# Antibody Fv replacements against a bleomycin resistance protein

The target was the bleomycin resistance protein of an unclassified Variovorax.

Target sequence: MTTPALNLLVLRVASMEASAGFYTALGLRFVQERHGQGPEHLSVMTGGVLLEIYPAGDGPTTHPVRLGFRVSSIDSVIDAVLRAGGTLLTKPAPSPWGTRAVLVDPDGHKVELLEAS

Starting Fv, numbered sequentially along each chain: VH: EVQLQESGPSLVKPSQTLSLTCSVTGDSITNEIWSWIRKFPGNKLEYMGYISDNGVTVYHPSLKSRISITRDTSKNQYYLQLNSVTTEDTATYYCARNILDYWGQGTSVTVSS VL: DIVLTQSPATLSVTPGDSVSLSCRASQSKKILIHWYQQKSHESPRLLIKYDDQRVSGIPSRFSGSGSGTDFTLSINSVETEDFGMYFCQQIGAPSDTFGGGTKLEIK

Structure prediction before any mutation:
């Protein structure tokens, strides 16, 4: 018996355009998809996990969820996100796992960045 | 060590297209954000735009109608095209990496008849 | 649009003096500032990132401070190699802006 592997994560967002801007600036390359009669959404495979972004419509967003990404250049990601109108919550600082920073996406999802030293 | 080098014409006539190349060594252009900046006579700097590691471009709003930034990952180069230039586009053009921590030497471009 | 106003435009000092260079934003919304030095005939050099974080290899006599709309670059005991132009840059809006620069020159 193998340990279950996380294979899918779905974010529900208030504005597809705003979220696409943020996560593209983060460095993700989305594919726009539509499954049957469902809503158009964005998808990307990252780190073995399929990340999807769906419109929340009148329902709640997933904003309490925190994401973490390992990145090769924390400064480059922060610069790209800030230029796209994103927010830096926690400036880069040392941690036991490397340099760490926290961004906030348009819906309030905290997005942690980690650059290994 | 990361090095950037601008190349292209030093003189361009009004209404023509300015085309510049940035050659990068010591890093892959697929890893970072790569920018173009220019410095006008009088020491005024203007951030022109960038191309990201995944090929997304963002441009200064005042230039958006006539600027294009592209890349060739096989040559590890990225490019600036600025259409319909005027004498007001006379400047030193720099390519730079990331949060502008590495800059090229700059190339002087004069727009004149 | 955010305009960055750097003051003074020119600052004449003797080596050994300590100085402060100002960068002020036109709007009160939260912004982040990077600081650059450009010596004659050289490309700009990043000194301070994210308001107050000195870049690796930059001498400790350089420091950044401030928040909101008012930011300062301080140089303790200016050395002859420090003369040149200093620029601030704002990140966190749809387009970047640079300040007009402060020229640090020998008295």
């Amino acid at each position: 018996m193998t340990t279950p592997a996380l294979n899918l994560l779905v974010l529900r967002v208030a504005s597809m355009e705003a979220s696409a801007g943020f996560y593209t600036a983060l460095g993700l390359r989305f594919v726009q998809e539509r499954h049957g009669q469902g809503p158009e959404h964005l998808s990307v495979m990252t780190g073995g996990v399929l990340l999807e972004i769906y419109p929340a419509g009148d329902g709640p967003t997933t904003h309490p969820v925190r994401l973490g990404f390992r990145v090769s250049s924390i400064d480059s990601v922060i610069d790209a996100v800030l230029r796209a109108g994103g927010t830096l919550l926690t400036k880069p600082a040392p941690s036991p796992w490397g340099t760490r920073a926290v961004l906030v996406d348009p819906d309030g999802h905290k997005v942690e960045l980690l650059e290994a030293s | 060590e990361v090095q950037l080098q601008e190349s292209g014409p030093s003189l361009v006539k009004p209404s023509q297209t300015l085309s510049l190349t940035c050659s990068v060594t010591g890093d892959s252009i697929t890893n970072e954000i790569w920018s173009w900046i220019r410095k006008f006579p009088g020491n005024k700097l203007e951030y022109m735009g960038y191309i990201s590691d995944n090929g997304v471009t963002v441009y200064h709003p005042s230039l958006k109608s006539r600027i294009s930034i592209t890349r060739d990952t096989s040559k590890n180069q990225y490019y600036l095209q600025l259409n319909s230039v005027t004498t007001e586009d006379t400047a030193t053009y720099y390519c730079a990496r990331n949060i502008l921590d590495y800059w090229g030497q700059g190339t002087s471009v004069t727009v004149s008849s | 649009d955010i305009v960055l106003t750097q003051s003074p435009a020119t600052l004449s000092v003797t080596p050994g003096d300590s100085v402060s260079l100002s960068c002020r934003a036109s709007q009160s919304k939260k912004i982040l500032i990077h600081w650059y030095q450009q010596k004659s005939h050289e490309s700009p050099r990043l000194l301070i990132k994210y308001d107050d974080q000195r870049v690796s290899g930059i001498p400790s006599r350089f420091s950044g401070s401030g928040s909101g709309t008012d930011f300062t670059l301080s140089i303790n005991s200016v050395e002859t190699e420090d003369f040149g132009m200093y620029f601030c840059q704002q990140i966190g809006a749809p387009s970047d802006t640079f300040g007009g620069g402060t020229k640090l020159e020998i008295k």

All structures and binding effects were computational predictions, not experimental measurements.

## Heavy D53F

The predicted result for heavy D53F was an improvement on the starting design. In CDR-H2, heavy Asp53 had made no steady contact, whereas Phe53 packed against target Gly27 and Val77. The pose shifted and heavy Tyr47 lost target Arg83, but the new nonpolar contact probably outweighed this. The candidate became the baseline, the design to beat.

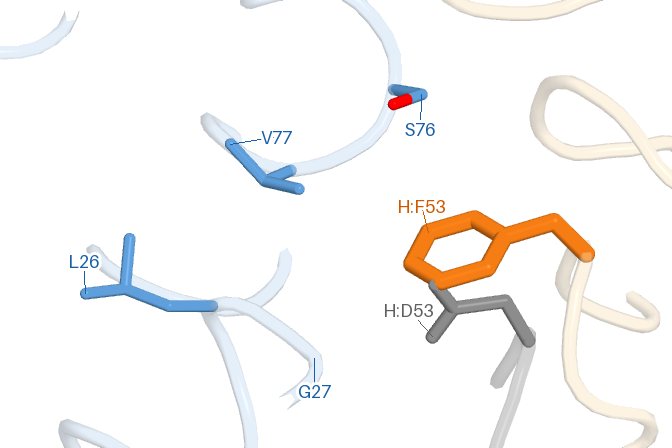
Heavy D53F, with the old side chain gray, the new one orange, and target Leu26, Gly27, Ser76 and Val77 blue. Only one of the repeated predictions is pictured each time, with dashes for its possible hydrogen bonds; only those that persist from model to model count as bonds in the text.

## Heavy Y50H and light Y50R

In simulations, the heavy Y50H and light Y50R candidate was predicted to bind about as favorably as the baseline and was not retained. Heavy position 50 remained marginal. In CDR-L2, light Arg50 exchanged tyrosine's hydrogen bond to target Asp75 for salt bridges to Asp75 and Asp79, while still resting against target Ile78 and Pro92.

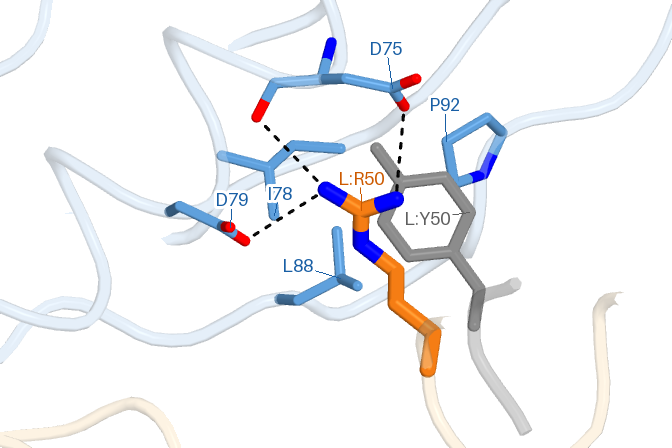
Light Y50R with target Asp75, Ile78, Asp79 and Pro92.

## Heavy V56I and light K30S

Built into the baseline, heavy V56I and light K30S tightened predicted binding, and both were kept. Neither original residue had a steady contact. Heavy Ile56 now grazed target Thr24, and light Ser30 grazed target Leu88. Such faint contacts did not explain the gain.

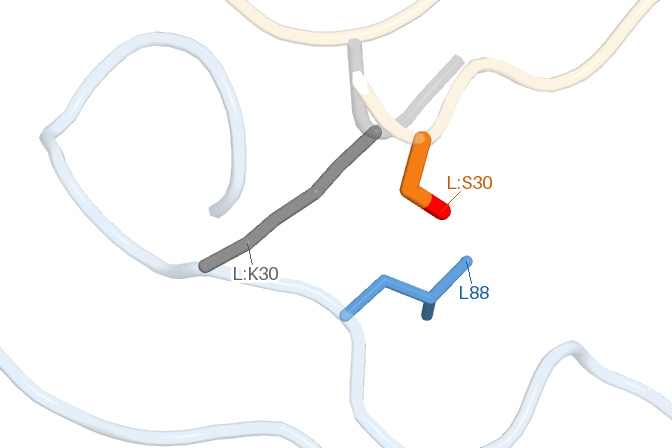
Light K30S near target Leu88, with the old binder laid onto the new pose.

## Light K49N and I91Y

Carrying light K49N and I91Y, the modelled complex appeared far less stable than the baseline, which was retained. No reliable pose emerged. Light Lys49, in the framework, had formed a salt bridge with target Asp75, and light Ile91 had brushed target Ile78 and Asp79. Lost charge, added bulk or both may have been responsible.

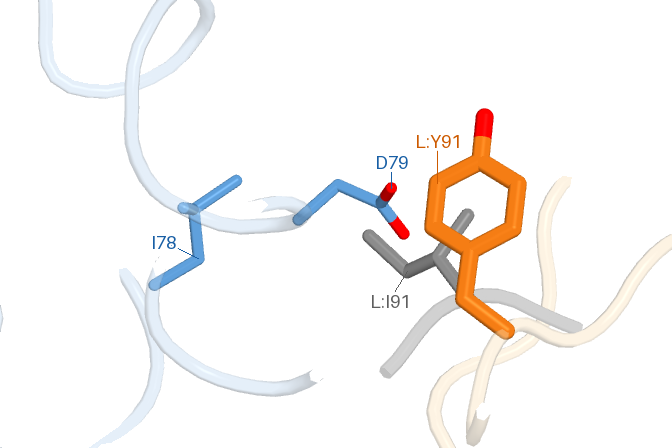
Light I91Y near target Ile78 and Asp79, with the variant laid onto the earlier pose.

## Heavy F53Y and N98L

Heavy F53Y with N98L amounted to a large predicted setback and was discarded. Heavy Tyr53 kept target Gly27 but lost Val77, perhaps because its hydroxyl suited that nonpolar spot poorly. In CDR-H3, heavy Asn98 had lain against target Asp75 and Ser76, whereas Leu98 met Ser76, Asp79 and Ala80, a largely polar setting for a hydrocarbon side chain.

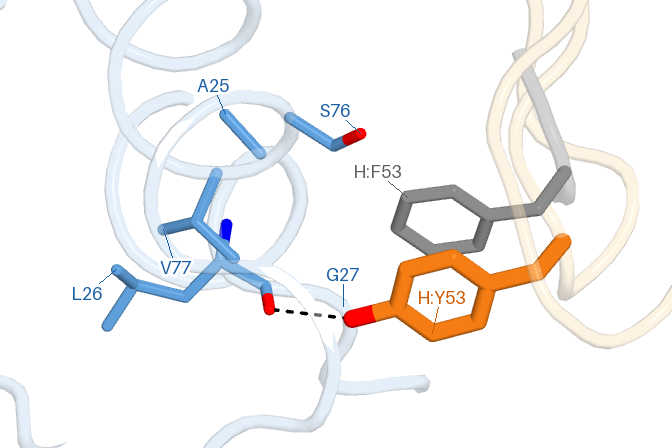
Heavy F53Y with target Leu26, Gly27, Ser76 and Val77.

## Heavy F53I and light G92V

The heavy F53I and light G92V candidate was predicted to bind far less favorably than the baseline and was dropped. Heavy Ile53 made only glancing contacts in place of the ring's packing against target Gly27 and Val77. In CDR-L3, light Val92 lost glycine's backbone hydrogen bond to target Asp79. Either loss could have mattered.

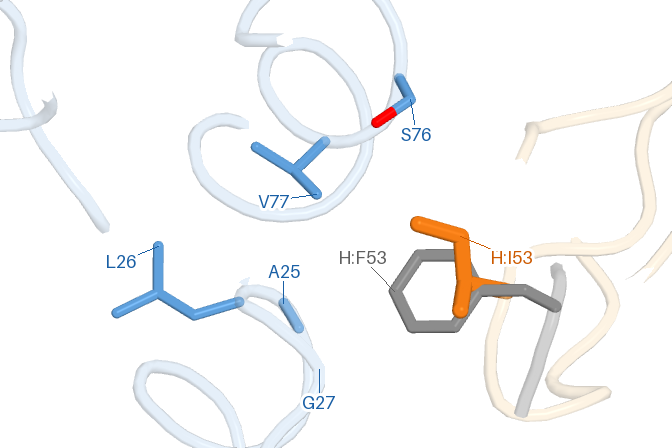
Heavy F53I with target Leu26, Gly27, Ser76 and Val77.

## Light D51Q and G92D

Introduced together, light D51Q and G92D loosened predicted binding and were not kept. Light Gln51 only brushed target Lys91, with which Asp51 had formed a salt bridge. Light Asp92 had no steady contact, forfeiting the backbone hydrogen bond to target Asp79, possibly through repulsion between the carboxylates.

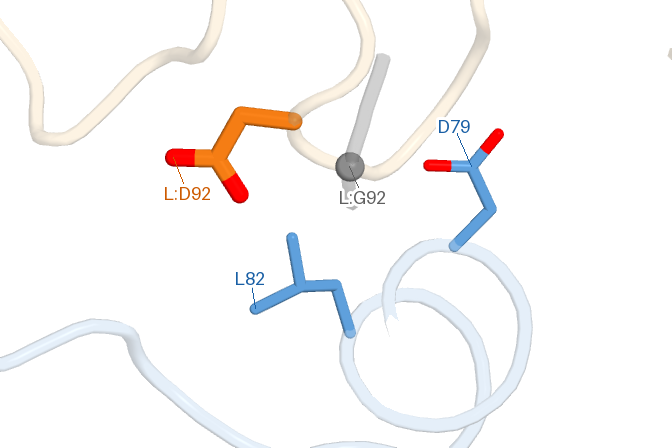
Light G92D with target Asp79 and Leu82.

## Heavy E32Q and I33L

With heavy E32Q and I33L in CDR-H1, the modelled complex appeared more stable and became the baseline. Heavy Gln32, like the glutamate, only grazed target Ser76, and heavy Leu33 traded packing against that serine for faint contact with it and target Ala80. The benefit may have been indirect, since light Ile91 gained packing against target Ile78 and Leu82.

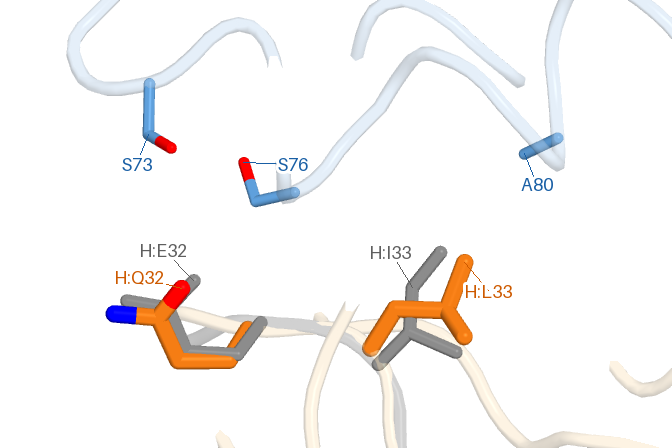
Heavy E32Q and I33L with target Ser73, Ser76 and Ala80.

## Heavy F53I and light Y50I

The prediction for heavy F53I with light Y50I was a setback, leaving the baseline unchanged. Heavy Ile53 held target Gly27 but not Val77. Light Ile50 lay against target Lys91 and Pro92, but lost tyrosine's packing with Asp75 and Ile78 and, lacking a polar group, its hydrogen bond to Asp75.

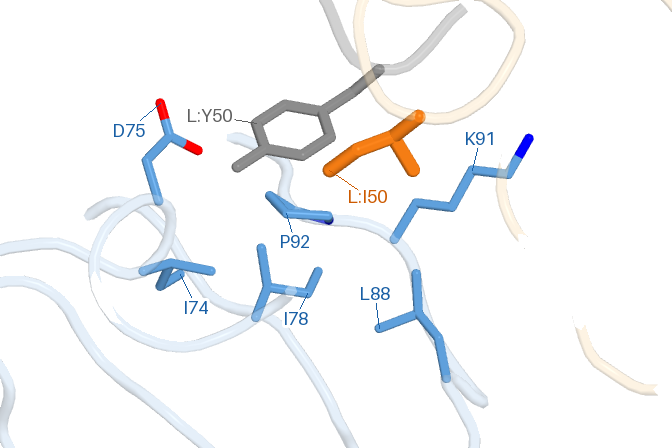
Light Y50I with target Asp75, Ile78, Lys91 and Pro92.

## Heavy V58I and light D51Y

In simulations, the heavy V58I and light D51Y candidate was predicted to bind less favorably than the baseline and was set aside. Heavy Ile58 met target Arg83 as valine had. Light Tyr51 replaced the salt bridge to target Lys91 with packing alone, a plausible cause, although light Leu32 and Ile91 also lost contacts.

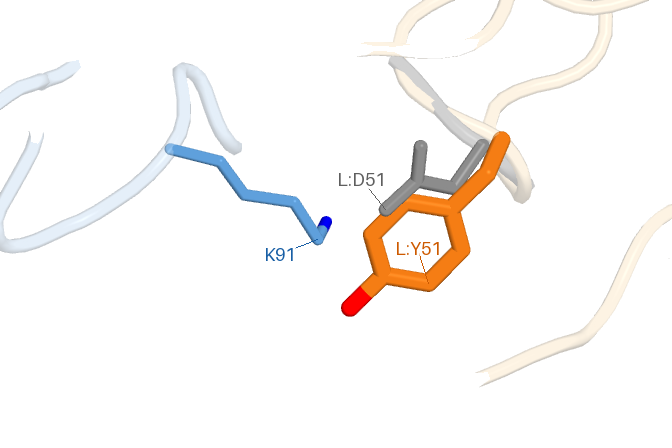
Light D51Y with target Lys91.

## Heavy V58Y and light L32M

Added to the baseline, heavy V58Y and light L32M roughly preserved predicted binding and were not adopted. Heavy Tyr58 added a hydrogen bond to the existing contact with target Arg83. In CDR-L1, light Met32 kept leucine's contacts with target Leu88 and Lys91 and also reached Pro92. The extra contacts brought no evident advantage.

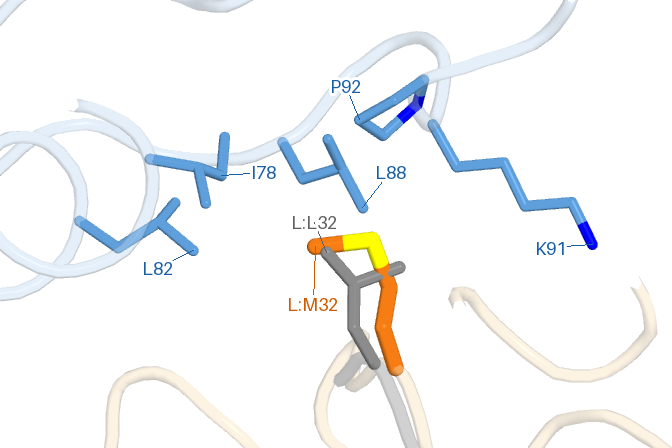
Light L32M with target Leu82, Leu88, Lys91 and Pro92.

## Heavy L33N and light K49N

Carrying heavy L33N and light K49N, the modelled complex appeared far less stable, so the baseline stood. Heavy Asn33 skimmed target Ser76 and Ala80 as leucine had, but light Asn49 lost the salt bridge to target Asp75. The pose shifted, and heavy Phe53 left target Val77. Both candidates containing light K49N had fared very poorly, implicating the lysine without isolating it.

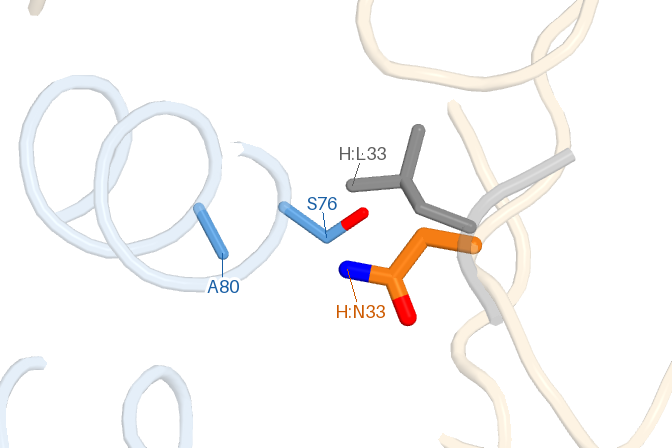
Heavy L33N with target Ser76 and Ala80.

## Heavy N54W and N98R

The computed outcome for heavy N54W with N98R was a large setback, and neither was kept. Heavy Asn54 had hydrogen-bonded to the backbone of target Thr24, and heavy Asn98 had sat against target Asp75 and Ser76. The much larger replacements may not have fitted, but there was no dependable pose to check.

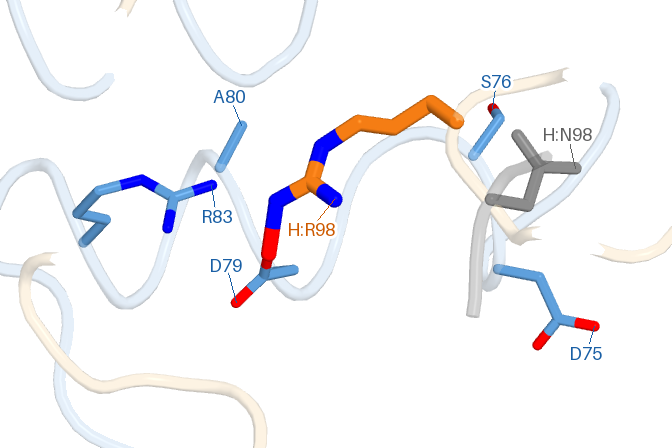
Heavy N98R with target Asp75, Ser76, Asp79 and Arg83.

## Light S30A and Y50Q

The light S30A and Y50Q candidate was predicted to bind about as favorably as the baseline and was not carried forward. In a shifted pose, light Ala30 settled against target Leu88, which serine had only grazed. Light Gln50 lost the ring's packing but kept the hydrogen bond to target Asp75, suggesting that this polar contact mattered more.

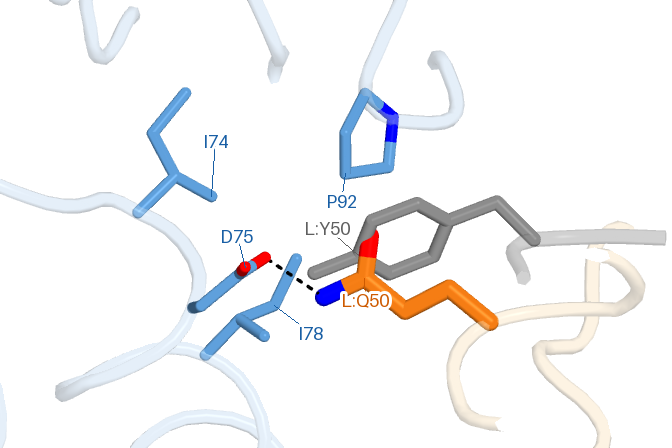
Light Y50Q with target Ile74, Asp75, Ile78 and Pro92.

## Heavy N98S and light L32V

Placed in the baseline, heavy N98S and light L32V tightened predicted binding, and both were kept. Where heavy Asn98 had only packed, the smaller Ser98 hydrogen-bonded to the backbone and side chain of target Ser76. Light Val32 met target Leu82 instead of Leu88 and Lys91. Heavy Asn31 gained a hydrogen bond to target Ser72, as did heavy Gln32 to target Ser73 and Ser76, so the shorter side chains may have let CDR-H1 sit closer.

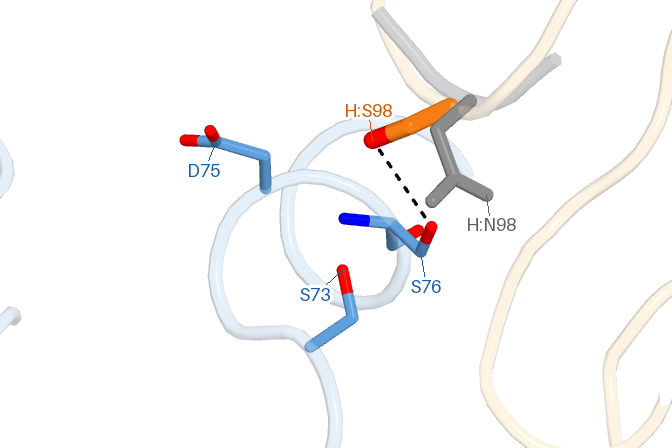
Heavy N98S with target Ser73, Asp75 and Ser76.

## Heavy I56V and light D52F

With heavy I56V and light D52F, the modelled complex appeared far less stable than the baseline, and the pair was rejected. Heavy Ile56 had by now packed against target Thr24 and Arg29, whereas the shorter valine scarcely reached Thr24. Light Phe52 lost aspartate's salt bridge to target Lys91, and CDR-H1 lost hydrogen bonds to target Ser72 and Ser76.

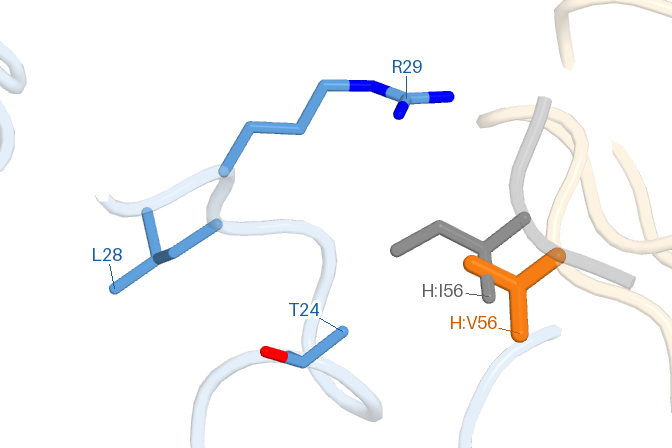
Heavy I56V with target Thr24, Leu28 and Arg29.

## Final design and target preferences

The best design combined heavy E32Q, I33L, D53F, V56I and N98S with light K30S and L32V. Its predicted binding was far better than at the start, and its interface was modelled with confidence.

Final Fv: VH: EVQLQESGPSLVKPSQTLSLTCSVTGDSITNQLWSWIRKFPGNKLEYMGYISFNGITVYHPSLKSRISITRDTSKNQYYLQLNSVTTEDTATYYCARSILDYWGQGTSVTVSS VL: DIVLTQSPATLSVTPGDSVSLSCRASQSKSIVIHWYQQKSHESPRLLIKYDDQRVSGIPSRFSGSGSGTDFTLSINSVETEDFGMYFCQQIGAPSDTFGGGTKLEIK

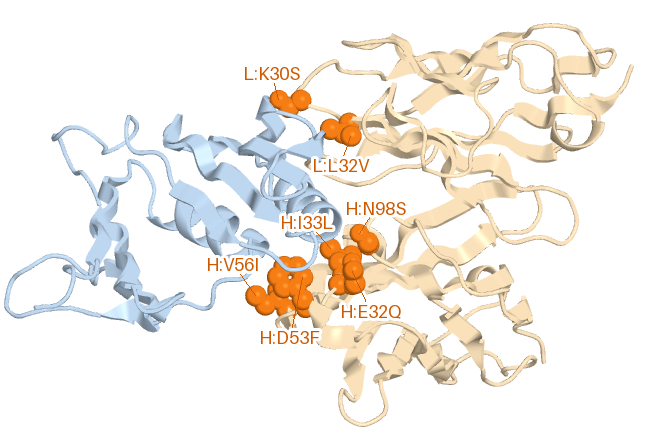
The final complex, with the target pale blue, the binder pale orange and the changed side chains as orange spheres.

On the heavy chain, the predictions favored Phe53 against target Gly27 and Val77, Ile56 against target Thr24 and Arg29, and a small hydrogen-bonding side chain at position 98 beside target Ser76, which heavy Gln32 and Leu33 also engaged. Only heavy D53F was tested alone, so the other preferences were inferred from pairs.

On the light chain, they favored complementary charges, with Lys49 facing target Asp75 and light Asp51 and Asp52 facing target Lys91. Light position 50 appeared to need a polar contact with target Asp75, which tyrosine, arginine and glutamine all supplied. The aliphatic light Val32 and Ile91 covered target Leu82.

The predictions disfavored candidates that removed those salt bridges, replaced heavy Phe53 or light Gly92, or enlarged heavy positions 54 or 98.